The target is the phosphocarrier protein HPr from Eubacteriales: MKQFEFALQNEHGLHARPAGLFIQTCNKFQSAVSLYKADQKYNGKSMLGILKMAASKGDVIRVEVEGTDESDAIAEIKVLIHSNFGE

The starting binder is a nanobody: QVQLVESGGGLVQAGGSLKVSCAASGRTSSIDVMAWFRQAPGKEREFVSGIWKPGTARYADSVKGRFTISRDNTKNTVSLQMDSLKPEDTAVYYCAASLRIPDSISDPDEYGYWGQGTQVTVSS

This is the structural model for those sequences.
Amino acid sequence: MKQFEFALQNEHGLHARPAGLFIQTCNKFQSAVSLYKADQKYNGKSMLGILKMAASKGDVIRVEVEGTDESDAIAEIKVLIHSNFGE
Amino acid sequence: QVQLVESGGGLVQAGGSLKVSCAASGRTSSIDVMAWFRQAPGKEREFVSGIWKPGTARYADSVKGRFTISRDNTKNTVSLQMDSLKPEDTAVYYCAASLRIPDSISDPDEYGYWGQGTQVTVSS
């Protein structure tokens, strides 16, 4: 298992477009992806899960990645987040 | 390709306050996290505080409530306001920057760029 934290930069939070890009990136990999905000766990491959998280700008989100391809998955997820989900 | 320069260190009496600052130059738009670490003589470098780009901060337990980190993305500076200083806060304070999202904000090995350090001395 690998994990990291980031602070969300998006002015309007993790709405459908950045959530969709996140899911698209995660679905390239066999690894499970979990998101944590305020000690609540959300499925990183579920649109409903991500939208229920209701993440806002400045929120710290912890990402957990576990699977045989977890090293490749975490690297690509970090690239997407660093680019502010293309925004 | 990022350069970091600290300033503001000095000598202060216990219970006093001091502000250290770090100016970043170069490819500063790619900086994801900036942090302060410190190293006392004979000790390993330890995390003090870090700040993500939107301004969200993290603090080591030993300084929480006494130190405040702030970041100005327009001027590419990070500052550490240190209040209620104790002799055990005496150390060289280092500014660090990462162009990538670290696995842990508190791990010095995750930072690719470091300043020269600034001495903070707290007398009893």

Numbering runs sequentially along each chain, not by an antibody scheme. Nothing here is measured: the structures and the effects on binding all come from computational prediction.

The site spans a stretch of strand, target F4 to A7, and a helix carrying K78, I81 and H82, with Q9, G58 and V60 nearby. The binder's CDR2 lies over the strand, with W52 against target E5, F6, A7 and V60, and R58 in a salt bridge to E5. CDR3 meets the helix, with binder I101 between target F4 and the helical side chains, and D103 paired with K78. Each mutant is compared with its parent, the best design up to that point.

## Mutant 1: T56I

If T56I goes ahead, the parent is predicted to be much the better binder. In CDR2, T56 hydrogen bonds to the backbone of target G58. Isoleucine gives up that bond for nonpolar contact with A7, G58 and V60, while binder I101 loses touch with target H82. The extra surface seems a poor exchange for the hydroxyl, and threonine stays.

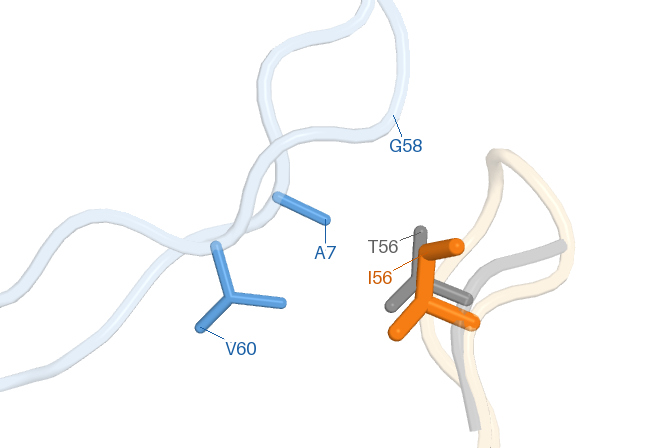
T56I beside target A7, G58 and V60, with the old side chain gray, the new one orange and target residues blue. Each close-up shows one of several predicted models, with close polar atoms joined by dashes; the discussion ignores those that don't recur across predictions.

## Mutant 2: I101M

The verdict on I101M is a severely impaired binder, as modelled. I101 touches target F4, K78, I81 and H82, and its backbone hydrogen bonds to K78. Methionine reaches F6 but loses H82 and the hydrogen bond. It is also hydrophobic, so its long, flexible shape is the likelier problem.

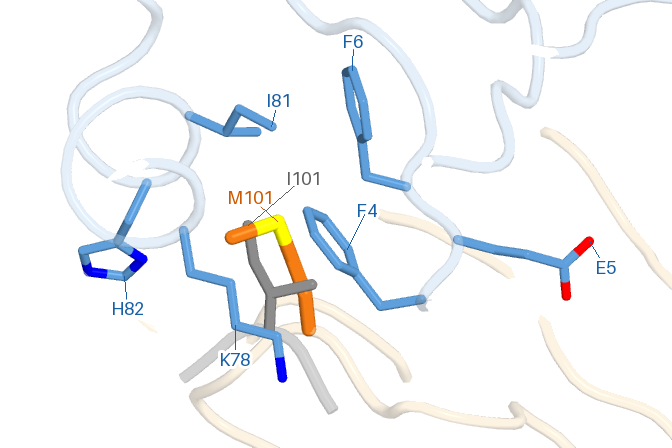
I101M among target F4, E5, F6, K78, I81 and H82.

## Mutant 3: W52F

The binder receives W52F, and the predicted outcome is a steep decline in binding. Phenylalanine still covers target E5, F6 and A7 but falls short of V60. Binder R58 takes up contact with V60, and I101 loses H82. The broader indole probably fills this surface better.

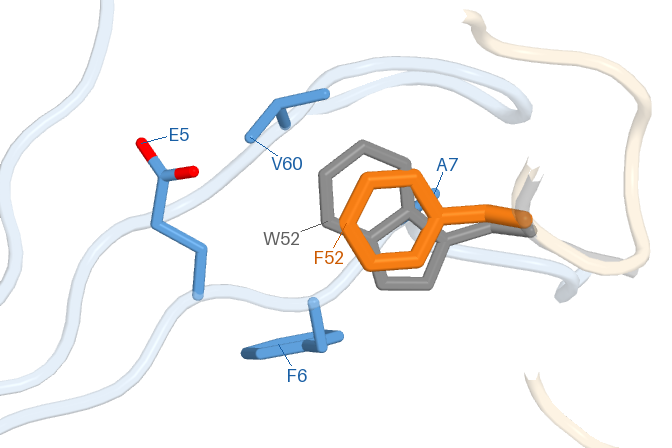
W52F against target E5, F6, A7 and V60.

## Mutant 4: K53R

The computed consequence of K53R is stronger binding. In CDR2, K53 simply rests against target Q9. Arginine keeps that contact and adds hydrogen bonds to Q9 and the backbone of H82, while binder P54 picks up target K57. The charge is unchanged, so the gain plausibly comes from the guanidinium, whose spread of donors can bridge the target's loop and helix. This mutant becomes the parent.

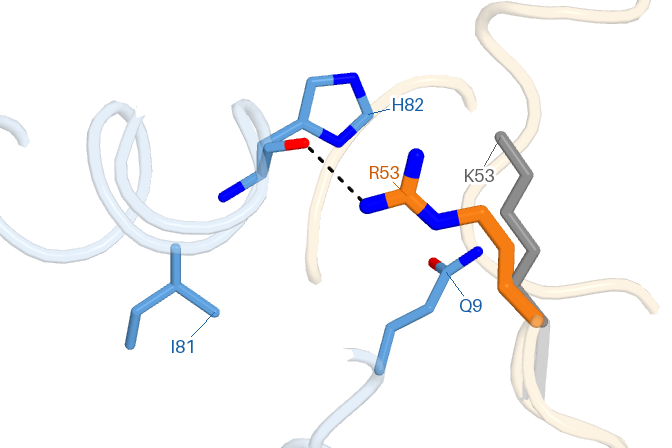
K53R near target Q9, I81 and H82.

## Mutant 5: D103Q

With D103Q, the binder is expected to hold the target far less firmly. The salt bridge to target K78 disappears, and neutral glutamine only grazes Q3, F4, E5 and K78. Binder D32 also lets go of target H82, and W52 of F6. The charge pair may help seat CDR3, so D103 is retained.

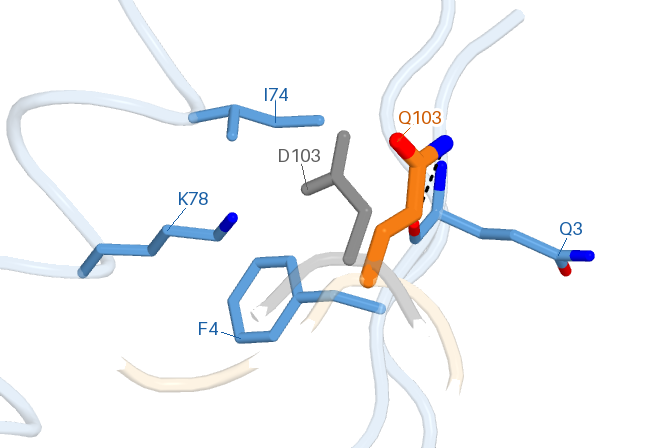
D103Q with target Q3, F4, I74 and K78.

## Mutant 6: D32K

Should D32K go ahead, the parent is predicted to bind far better than the mutant. In the parent, this CDR1 aspartate lies against target H82 and hydrogen bonds to it. The lysine mutant cannot be placed reliably, so its contacts are unknown. A long, positive side chain is presumably a poor substitute for a short acceptor beside histidine.

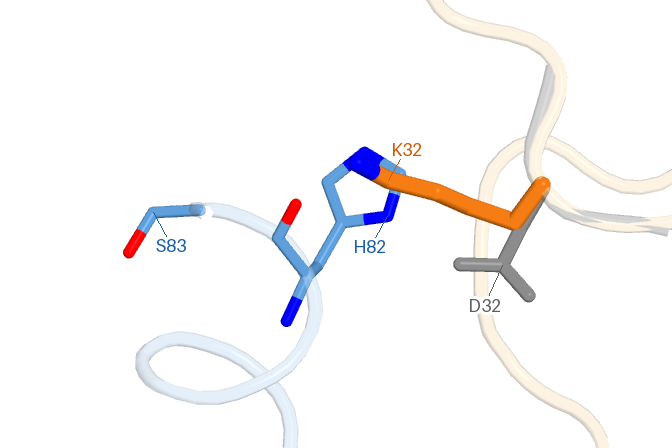
D32K near target H82 and S83, with the mutant superposed on the parent's pose.

## Mutant 7: I101Q

For I101Q, the computed verdict is a badly impaired binder. The parent's isoleucine touches target F4, F6, K78, I81 and H82. Glutamine keeps only F6 and hydrogen bonds to the backbone of A7. Binder D32 trades H82 for Q9, and W52 loses F6, while T56 gains V60 and D103 gains F4. The binder has shifted, probably because an amide is ill suited to the hydrophobic pocket between strand and helix.

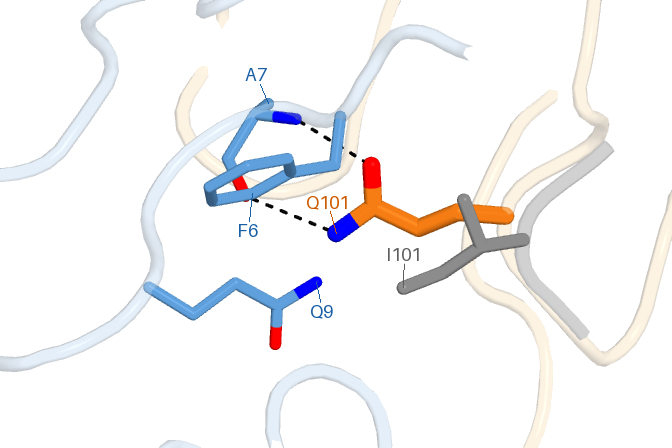
I101Q with target F6, A7 and Q9, with the parent superposed on the mutant's pose.

## Mutant 8: I101G

The mutation I101G brings a large decline in predicted binding. The model settles on no trustworthy arrangement for this complex. Glycine leaves nothing to fill the space beside target F4 and I81, and it may loosen CDR3 as well.

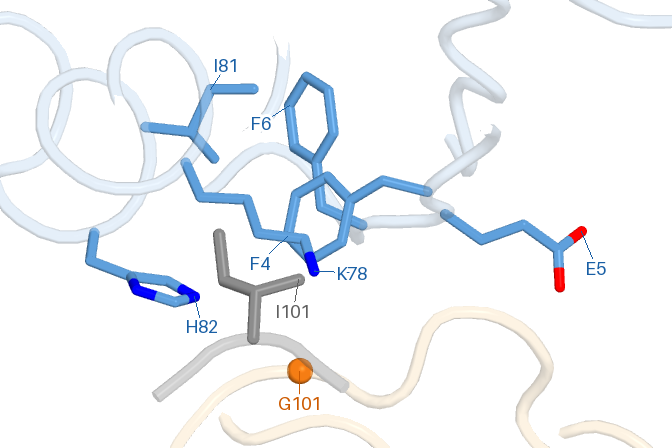
I101G amid target F4, E5, F6, K78, I81 and H82.

## Mutant 9: L99H

The expected consequence of L99H is weakened binding. This CDR3 residue hydrogen bonds to target H82 through its backbone, and histidine preserves the bond. The only loss is between binder P54 and target K57, so the contacts do not really explain the result. Leucine stays.

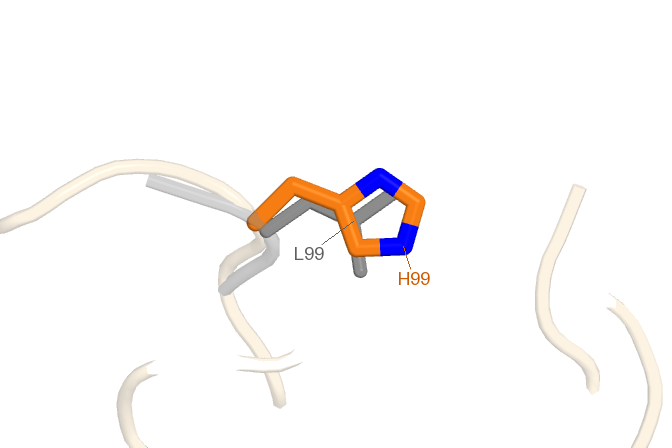
L99H, with no target residue close enough to be drawn.

## Mutant 10: T56K

With T56K, the modelled binder grips the target much less firmly. Lysine lies along target A7 and V60 without the hydrogen bond to G58, and binder P54 loses G58 too. As with isoleucine, a larger side chain seems to disturb a close approach that suits threonine.

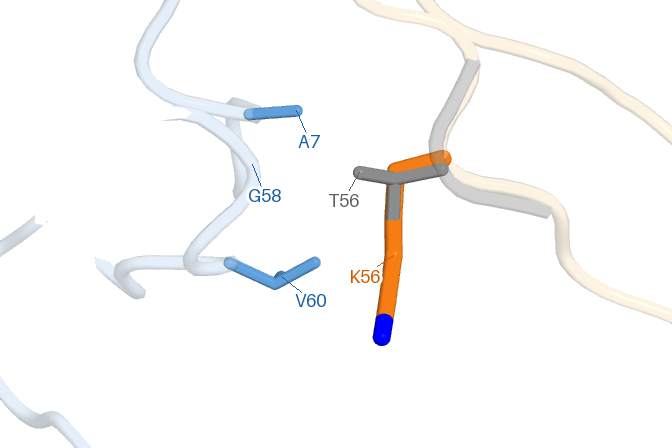
T56K beside target A7, G58 and V60.

## Mutant 11: P54K

If P54K is made, the parent is expected to remain by far the better binder. P54 sits against target A7, K57 and G58, and the mutant's position on the target is too uncertain to interpret. Proline probably both shapes the CDR2 turn and supplies a compact contact, whereas lysine is flexible and would bring positive charge near K57.

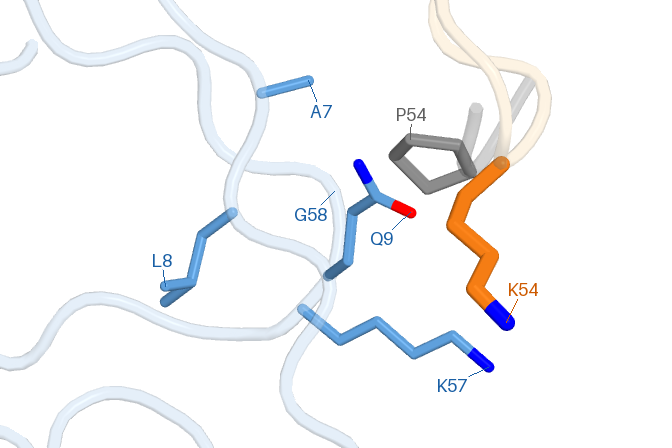
P54K near target A7, L8, Q9, K57 and G58.

## Mutant 12: T56N

The T56N mutant is predicted to be a greatly impaired binder. No dependable pose emerges, so we cannot tell whether asparagine reaches the backbone of target G58. The ability to donate a hydrogen bond is apparently not enough, and threonine's particular size and geometry may matter too.

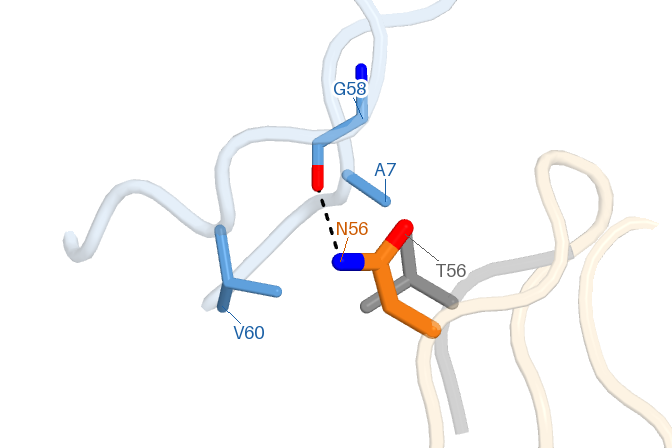
T56N alongside target A7, G58 and V60.

## Mutant 13: P102V

The next change is P102V, and the computed outcome is a decline in binding. P102 only skims target F4, E5 and K78, and valine skims F4 and E5. The clearer losses lie elsewhere, as binder D32 leaves H82 and W52 leaves F6. Proline likely acts indirectly, holding the CDR3 backbone between I101 and D103, and it is kept.

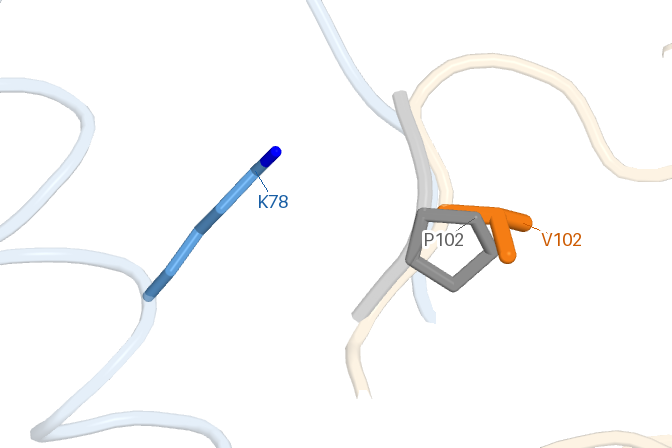
P102V near target K78.

## Mutant 14: L99V

The predicted consequence of L99V is essentially preserved binding. Valine scarcely reaches target H82, the backbone hydrogen bond is gone, and binder I101 loses F6. Histidine kept that bond and fared worse, so the bond seems to matter less than having an aliphatic residue here. With no gain, the parent keeps L99.

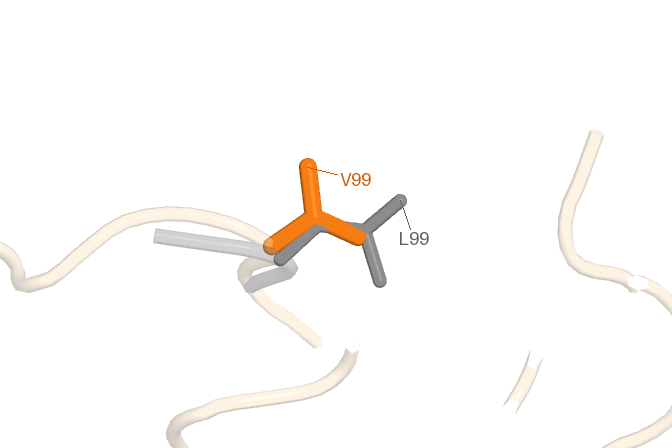
L99V, with no target residue near enough to show.

## Mutant 15: I101F

With I101F, the binder is predicted to hold the target far more weakly. Phenylalanine touches the same target residues as isoleucine but lacks the backbone hydrogen bond to K78. Binder D32 no longer lies against H82, R53 loses its hydrogen bond to Q9, and P54 loses K57. The ring may be too bulky to enter the pocket without displacing the other loops.

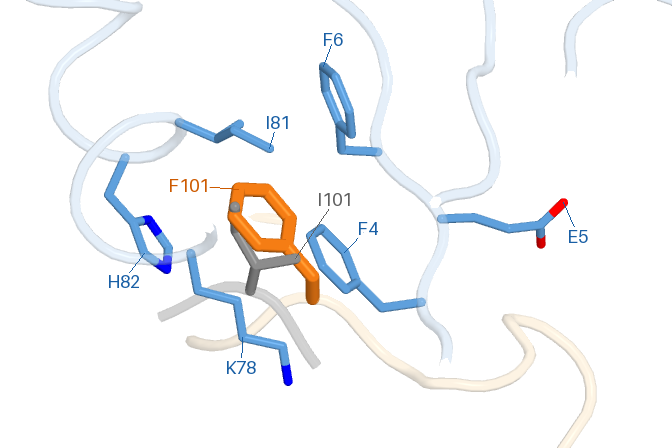
I101F among target F4, E5, F6, K78, I81 and H82.

## Mutant 16: I101T

If I101T goes ahead, the parent is by a wide margin the better binder in the model. Threonine keeps target F4 and F6 but loses K78, I81 and H82. Binder D32 also parts from H82 and W52 from F6, though T56 gains V60. Threonine is β-branched like isoleucine, so its hydroxyl is the likely liability in this greasy spot.

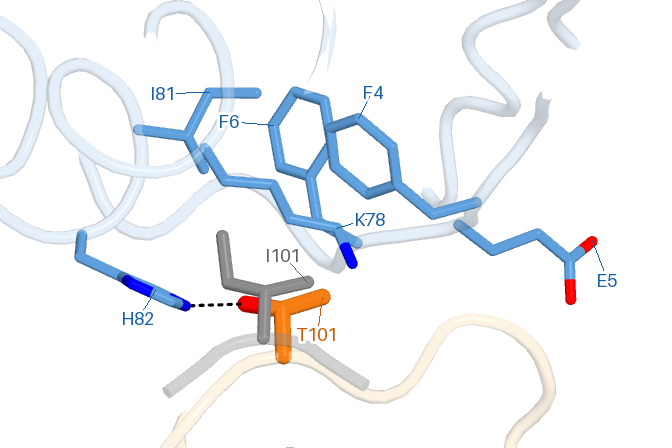
I101T with target F4, E5, F6, K78, I81 and H82.

## Mutant 17: W52F

The verdict on W52F, now in the R53 parent, is a sharp drop in predicted binding. Tryptophan here covers target F6, A7 and V60, whereas phenylalanine covers E5, F6 and A7. Binder T56 and R58 both pick up V60, yet I101 again loses H82. The neighbors apparently cannot make up for the smaller ring.

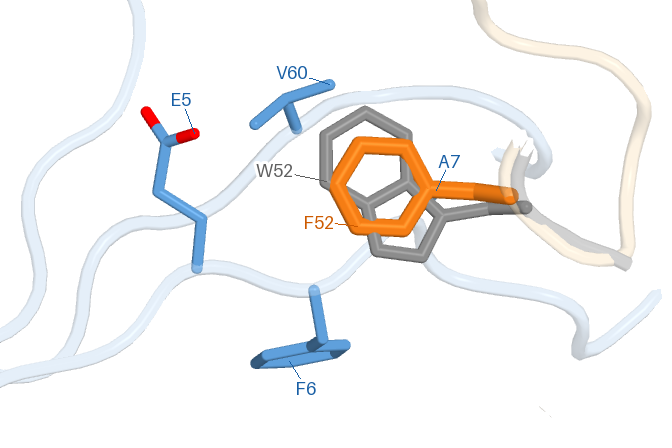
W52F over target E5, F6, A7 and V60.

## Mutant 18: T56A

The binder is given T56A, and the expected outcome is a decline in binding. Alanine cannot make threonine's hydrogen bond and merely brushes target A7, G58 and V60. Binder D32 loses H82, and R53 its hydrogen bond to Q9. The penalty is milder than for isoleucine, lysine or asparagine, which suggests that losing the hydroxyl is costly and adding bulk makes it worse.

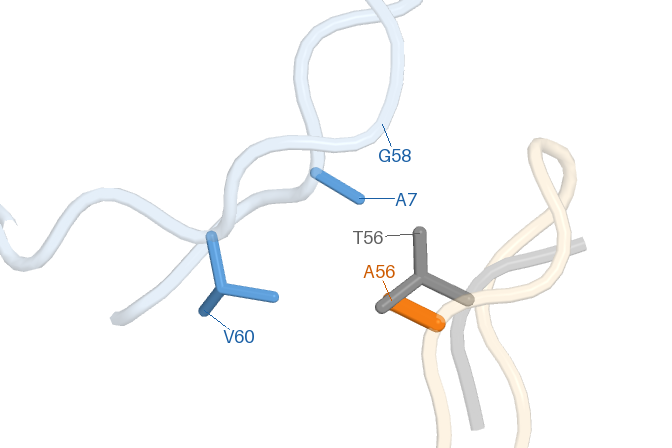
T56A beside target A7, G58 and V60.

## Mutant 19: I101V

The modelled consequence of I101V is strengthened binding, and the mutation is kept. Valine retains target F4, K78, I81 and H82, giving up F6 and the backbone hydrogen bond to K78, while binder T56 gains A7. That bond is evidently dispensable, and the contacts alone do not explain the gain. Valine is still branched and nonpolar, and being one carbon smaller may let the binder settle more comfortably. Threonine, nearly the same shape, does far worse, which points to a need for hydrophobicity.

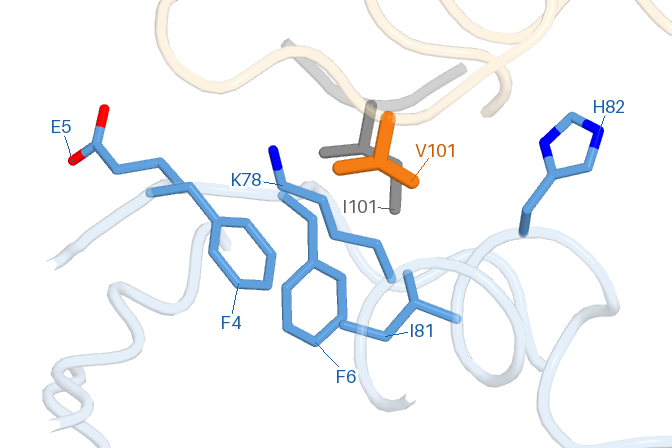
I101V among target F4, E5, F6, K78, I81 and H82.

## The resulting design

The best design overall carries K53R and I101V: QVQLVESGGGLVQAGGSLKVSCAASGRTSSIDVMAWFRQAPGKEREFVSGIWRPGTARYADSVKGRFTISRDNTKNTVSLQMDSLKPEDTAVYYCAASLRVPDSISDPDEYGYWGQGTQVTVSS

It is predicted to bind far better than the starting nanobody, and its interface is modelled with confidence. In this complex, binder R53 also hydrogen bonds to target N84.

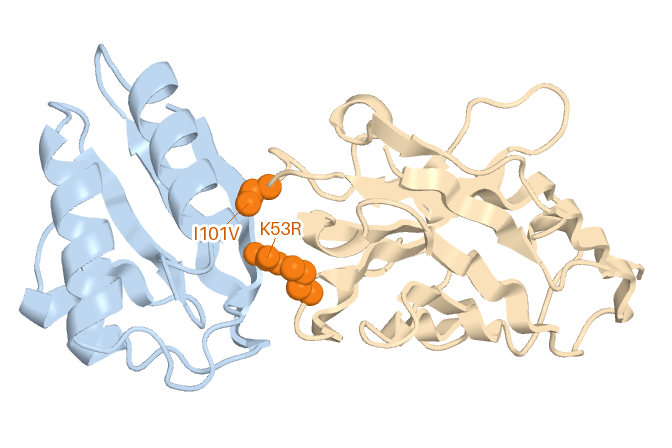
The whole final complex, with the target pale blue, the binder pale orange and the side chains that differ from the start as orange spheres.

## What this target wants

The predictions favor a compact, branched, nonpolar side chain at binder position 101, against target F4, K78, I81 and H82. Valine does best and isoleucine next, while long, aromatic or polar residues and glycine all fare badly. Along the strand they favor tryptophan over phenylalanine at 52, proline at 54, and threonine at 56 to reach the backbone of target G58.

Around these, the models favor specific polar partners: arginine at 53 for target Q9, N84 and the H82 backbone, aspartate at 32 for H82, and aspartate at 103 for K78. Binder R58 pairs with target E5 but is untested. Proline is preferred at 102, probably for loop shape, and 99 accepts leucine or valine more readily than histidine. The changes to avoid, on these predictions, are added bulk at 56 or 101, lysine at 32 or 54, and loss of the charge at 103.